Reading the interface of a minibinder

The starting design is a helical minibinder of 79 residues, which lays mainly its first two helices against the target, a carboxypeptidase regulatory-like domain-containing protein from Planctomycetia.

Target sequence: MKQMSRLALTVCMLVLSGCASSTDLVQVSGSVTVNEKPAAGATVLFHPEDPAAVTASGSVAEDGTFTLVSAMQNGIAPGKYKVTVTWPDASKQPTKEQIMMGTAEPGPDLLKGKYASRDRTSLTAEITPSTTTLNPFEL

Starting binder sequence: VLRRIMRNIFRYAKRQYGFDPSSDAEIKAFAEYFFRNFVLDDSGGLPPPFAELKERYPTPEAQFRFAVREFREIAAEEQ

The binder's Ile5, Asn8, Ile9, Phe38, Pro47 and Phe50 gather around the target's Met100. Helix 1 also follows the target loop from Gly102 to Pro106, while helix 2 passes the target's Val54, Thr55 and Met72. All structures and binding changes here come from a computational model, and none is measured. Each mutant is built on and compared with the reference, the best design so far.

What does Y17K+D41A do, when the binder's Tyr17 in helix 1 rests on target Thr43 and its loop residue Asp41 only grazes target Lys96? The predicted effect is negative. Lys17 makes only faint contact with the target's Thr43, Leu45, Thr86 and Pro88, and Ala41 stays marginal. Nearby, binder Tyr12 leaves target Pro106 and binder Arg15 loses its salt bridge to target Glu105. The ring at 17 may steady this end of the helix, though either mutation could be responsible.

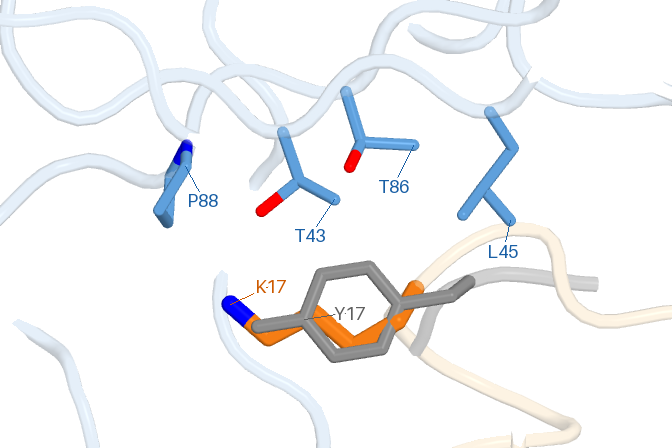
Y17K is shown with the old side chain in gray, the new one in orange, and target Thr43, Leu45, Thr86 and Pro88 in blue. In every panel, a dashed line is a polar contact in that particular model; the text follows the consensus of the predictions, so the two can differ.

How does I9K+F64S fare, given that Ile9 in helix 1 touches target Met100 and Phe64 in helix 4 covers target Ala71 and Met72? It scores far below the reference. The model cannot place this binder with confidence, so there are no new contacts to read. Putting a charge and a small polar group into two hydrophobic patches probably harms the interface, the binder's fold, or both.

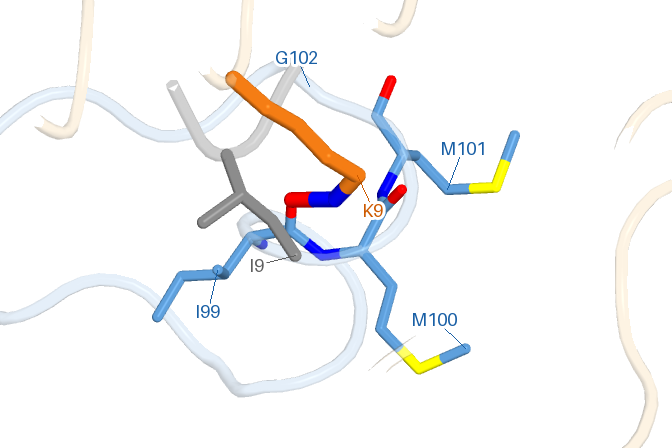
The I9K site appears with target Ile99, Met100, Met101 and Gly102.

Tyr12 in helix 1 lies against the target's Pro94, Ile99, Ala104, Glu105 and Pro106, so what follows from Y12I? The result is a large predicted loss. Ile12 reaches only Ile99, Ala104 and Pro106. The binder's Asn8 and Ile9 also lose their packing against target Met100, and its Lys28 leaves target Val54, although its Glu26 gains a salt bridge to target Arg118. A short, branched side chain seems unable to span the surface that the ring covers.

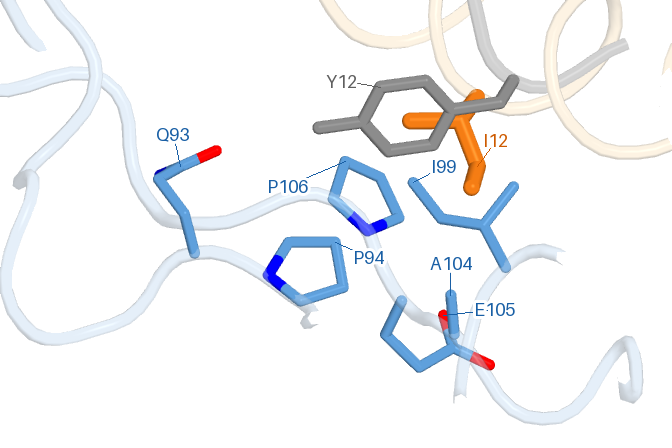
Y12I is drawn among target Gln93, Pro94, Ile99, Ala104, Glu105 and Pro106.

What about N8V+F64V? Asn8 in helix 1 touches target Met100 and Gly102 and hydrogen-bonds to the Met100 backbone, while Phe64 sits on target Ala71 and Met72. This mutant comes out far behind in the prediction. Both valines keep those neighbours, but the hydrogen bond disappears and binder Phe19 comes off target Leu45. Valine has no polar group to replace the amide and much less bulk than phenylalanine, and either shortfall may matter.

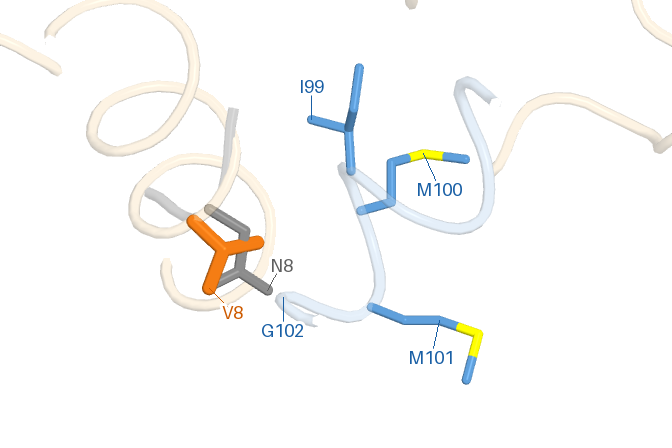
N8V is shown beside target Ile99, Met100, Met101 and Gly102.

What happens when A25V enlarges Ala25, a helix 2 residue that meets target Val54? The predicted effect is strongly negative. Val25 touches target Ala71 as well as Val54, but the whole binder shifts. In helix 1, Asn8 and Tyr12 lose packing with target Met100 and Pro106 respectively, and Arg15 loses its salt bridge to target Glu105. The extra bulk probably acts as a wedge, adding a local contact at the expense of distant ones.

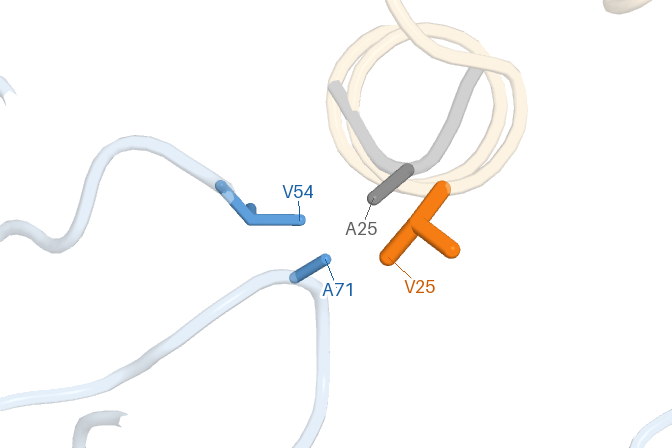
A25V appears with target Val54 and Ala71, the old binder laid onto the new pose.

Where does F19V+E26Q land? The binder's loop residue Phe19 leans on target Leu45, and Glu26 in helix 2 hydrogen-bonds to target His47 and Thr55. The mutant scores below the reference. Val19 only brushes Leu45 and His47, while Gln26 skims Thr55 without either hydrogen bond. Shorter reach at 19 and weaker polar pairing at 26 are both plausible causes.

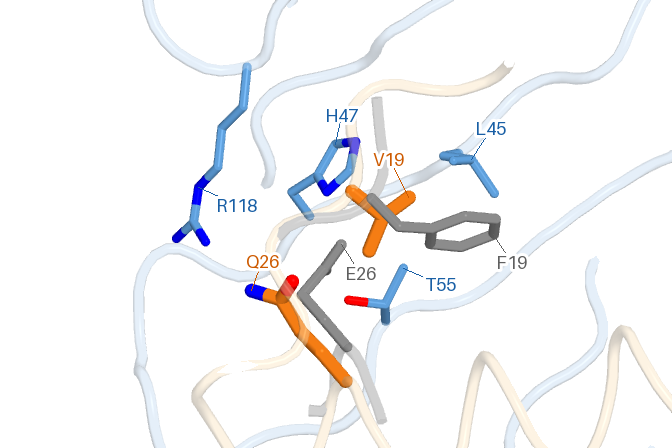
F19V+E26Q is drawn with target Leu45, His47, Thr55 and Arg118.

How does the model treat E26V+F50Y, which changes the same hydrogen-bonding glutamate along with Phe50, a helix 3 neighbour of target Met100? It predicts a loss. Tyr50 still lies against Met100, whereas Val26 hardly reaches target Thr55 and has no side-chain group for hydrogen bonding. The contacts point toward position 26, though a cost from the new hydroxyl at 50 cannot be excluded.

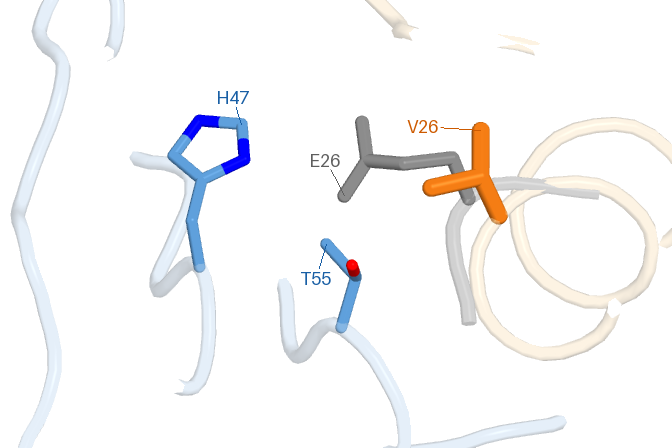
E26V is shown next to target His47 and Thr55.

What comes of S23L+E26D, where the loop residue Ser23 has no steady target contact and Glu26 bonds to target His47 and Thr55? The pair comes out ahead in the prediction and becomes the reference. Asp26 keeps the bond to Thr55, gives up His47 and forms a salt bridge with target Arg118, which Leu23 lightly touches. The shorter acid may hold its charge in a better place between threonine and arginine, but its share cannot be separated from the leucine's.

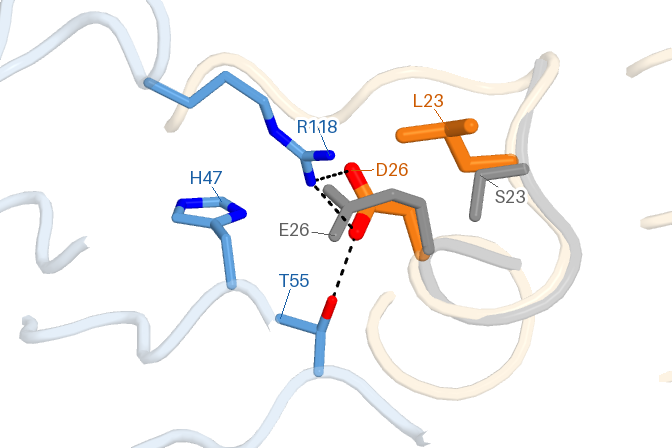
S23L+E26D appears with target His47, Thr55 and Arg118.

Phe35 in helix 2 presses on target Met72, so what does the smaller side chain of F35V do? The predicted effect is positive, and the mutation is carried forward. Val35 still meets Met72, binder Arg36 now joins it, and binder Glu32 moves its packing from target Val69 to Ala71. A backbone hydrogen bond between binder Ala25 and target Thr55 is lost. Removing the ring plausibly lets this stretch of helix settle more closely around the methionine.

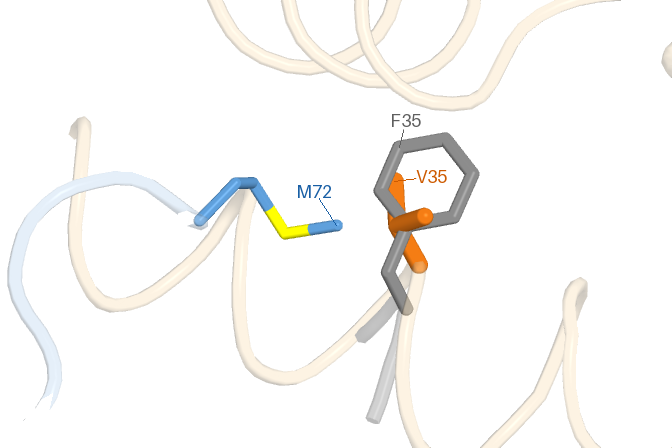
F35V is drawn beside target Met72.

Does P60N matter, given that Pro60 in helix 4 only grazes target Met72? It scores about level with the reference, which is kept. Asn60 is just as marginal, suggesting that this position contributes little to the interface.

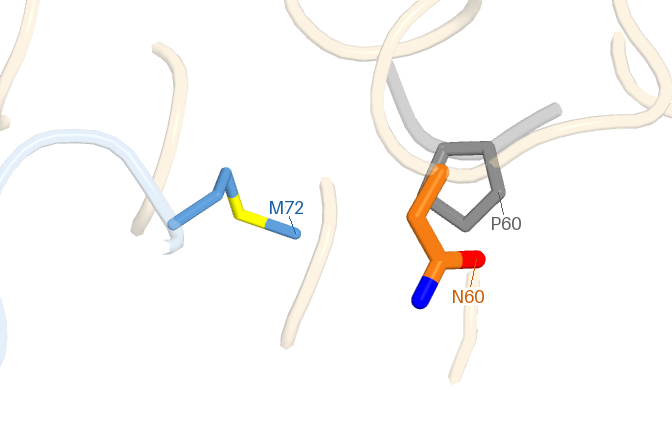
P60N is shown with target Met72.

What is the effect of L23T+D26Q, with Leu23 brushing target Arg118 and Asp26 engaging both Arg118 and target Thr55? There is a large predicted loss. Thr23 has no steady contact, and Gln26 hydrogen-bonds to target His47 in place of the aspartate's partners. A neutral amide cannot form a salt bridge. Both mutants with Gln26 fall behind, which suggests that charge matters here, although each carries a second mutation.

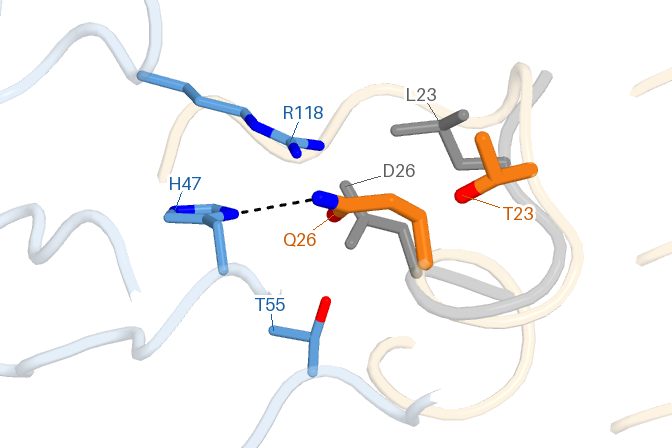
L23T+D26Q is drawn with target His47, Thr55 and Arg118.

How does V1S+F50L compare, when Val1 at the binder's tip has no steady target contact and Phe50 rests against target Met100? It scores above the reference and takes its place. Ser1 also stays clear of the target, and Leu50 makes only slight contact with Met100. The contacts do not explain this gain, and neither mutation can be credited alone.

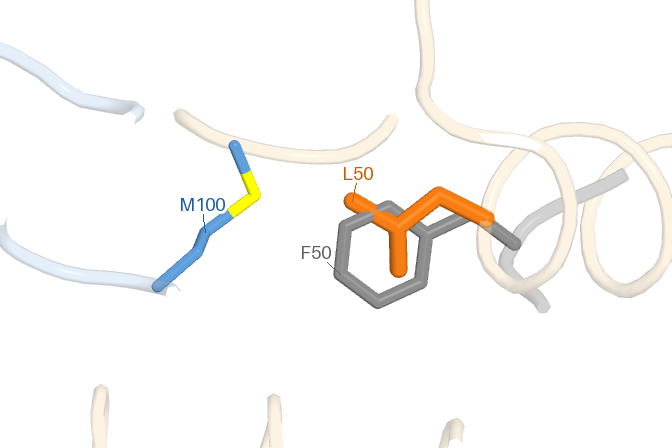
F50L appears next to target Met100.

What follows from Y17K+F38Y? Tyr17 lies on target Thr43, and Phe38 in helix 2 contacts target Lys96, Ile99 and Met100. The mutant comes out behind in the prediction. Lys17 hydrogen-bonds to Thr43, while Tyr38 loses Ile99. Elsewhere the binder's Tyr12 and Asp26 gain hydrogen bonds to target Gln93 and His47 respectively, and its Leu23 settles against target Arg118. However, the Asp26 salt bridge goes, as do binder Arg36's contact with target Met72 and binder Asp41's backbone hydrogen bond with Lys96. The new contacts apparently do not repay the ones they displace.

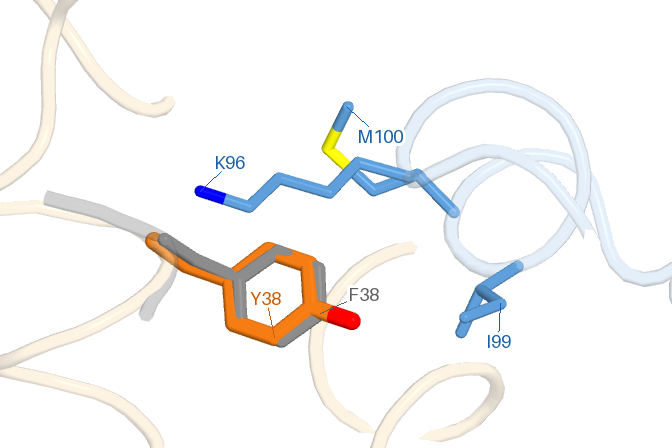
F38Y is shown among target Lys96, Ile99 and Met100.

Glu32 in helix 2 lies against target Ala71 and Met72 and hydrogen-bonds to their backbone, so how does E32N fare? The predicted effect is negative. Asn32 keeps both kinds of contact with Met72 but neither with Ala71. The shorter, neutral side chain probably cannot engage as much of this loop.

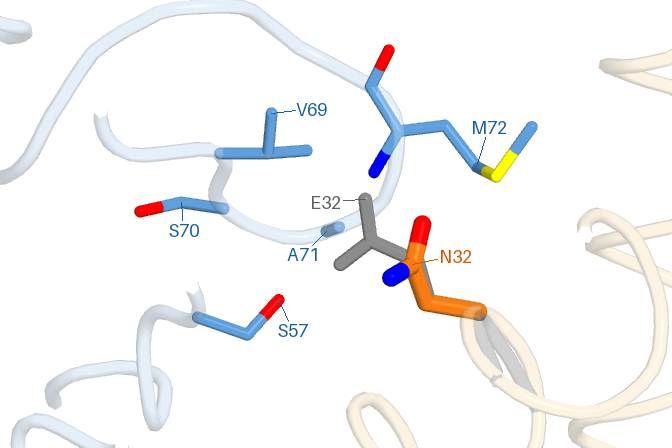
E32N is drawn with target Ser57, Val69, Ser70, Ala71 and Met72.

What if D26L alone replaces the aspartate that pairs with target Thr55 and Arg118? The mutant scores far below the reference. Leu26 makes no steady contact with the target. Leucine branches much as aspartate does but has neither charge nor hydrogen-bond acceptors in its side chain, so this single mutation is the clearest sign that the site favors an acid.

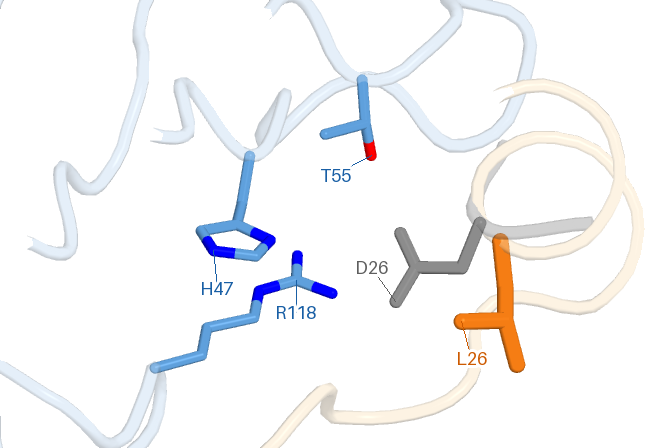
D26L appears with target His47, Thr55 and Arg118.

What does L40M do at Leu40, a helix 2 residue on the fringe of target Met72? The prediction is essentially unchanged, and the reference stays. Met40 remains on that fringe, so exchanging these similar hydrophobic side chains appears to offer the target nothing new.

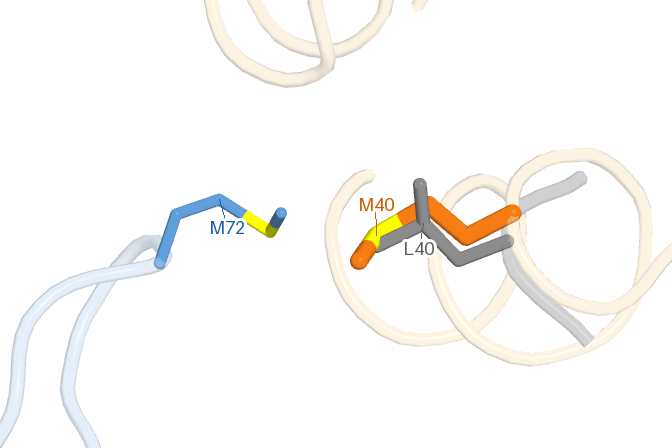
L40M is shown beside target Met72.

Where does A25G+F38L land, given that Ala25 meets target Val54 and Phe38 spans target Lys96, Ile99 and Met100? It gives a predicted loss. Gly25 trades the Val54 contact for a backbone-to-backbone hydrogen bond with target Thr55, and Leu38 holds only Lys96. Binder Asn8 also loses packing with Met100, and binder Arg15 loses its bond to the backbone of target Ala104. Reduced hydrophobic cover is a likely cause, and glycine may also loosen the helix.

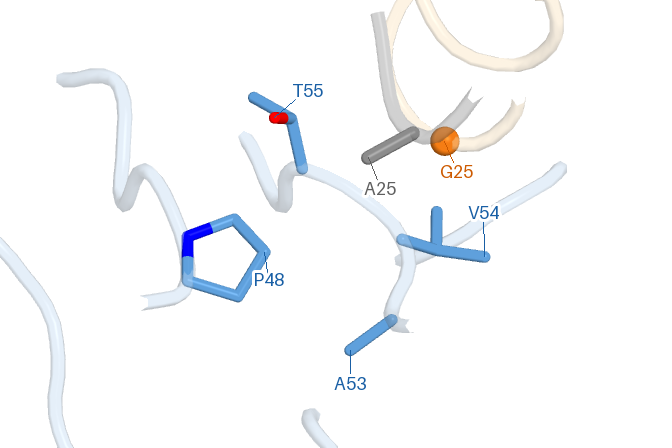
A25G is drawn with target Pro48, Ala53, Val54 and Thr55.

How does E32I+F64K fare, when Glu32 and Phe64 both contact target Ala71 and Met72, the glutamate also through hydrogen bonds? It comes out far behind in the prediction. Ile32 touches only Ala71, without those bonds, and Lys64 scarcely reaches that residue. The binder's Val35 and Arg36 lose Met72 as well. Together, the mutations seem to dismantle the cradle around this methionine.

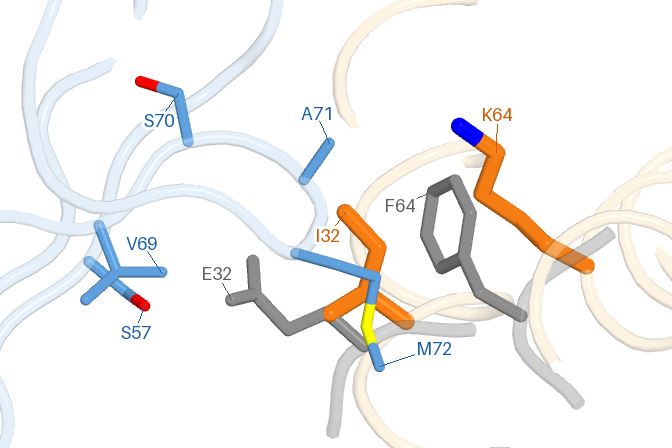
E32I+F64K is shown with target Ser57, Val69, Ser70, Ala71 and Met72.

The best design overall carries V1S+S23L+E26D+F35V+F50L. It scores far above the starting design, and its interface is predicted with confidence.

Final binder sequence: SLRRIMRNIFRYAKRQYGFDPSLDADIKAFAEYFVRNFVLDDSGGLPPPLAELKERYPTPEAQFRFAVREFREIAAEEQ

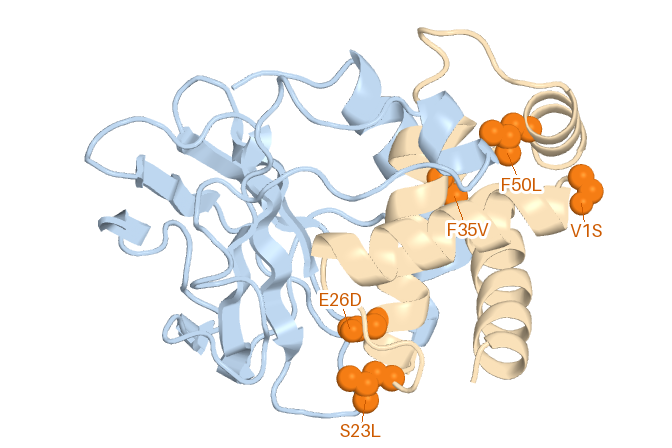
The final complex is shown with the target in pale blue, the binder in pale orange, and the side chains that differ from the start as orange spheres.

The predictions favor a binder that encloses the target's Met100 and Met72. Around Met100, that means hydrophobic Ile5, Ile9, Phe38 and Pro47, with Asn8 bonding to the target backbone. Beside them, the binder's broad aromatic Tyr12 covers the neighbouring loop and its Arg15 pairs with target Glu105. Around Met72, the favored binder residues are a long, hydrogen-bonding Glu32, a compact Val35, Arg36 and an aromatic Phe64. Early in helix 2, the model prefers a small Ala25 against target Val54 and an acid at 26, with aspartate reaching target Thr55 and Arg118 in the best design. The binder's Tyr17 and Phe19 supply rings over target Thr43 and Leu45.

The predictions argue against added bulk at binder position 25, a neutral residue at 26, a shorter side chain at 32 and loss of the ring at 12. Less certainly, since these mutations come in pairs, they disfavor lysine at 9 or 17 and the replacements tried for Asn8, Phe19, Phe38 and Phe64. The peripheral positions 40 and 60 tolerate the changes tried, while in the heart of the interface the model favors side chains that fit their own site and leave the other anchors seated.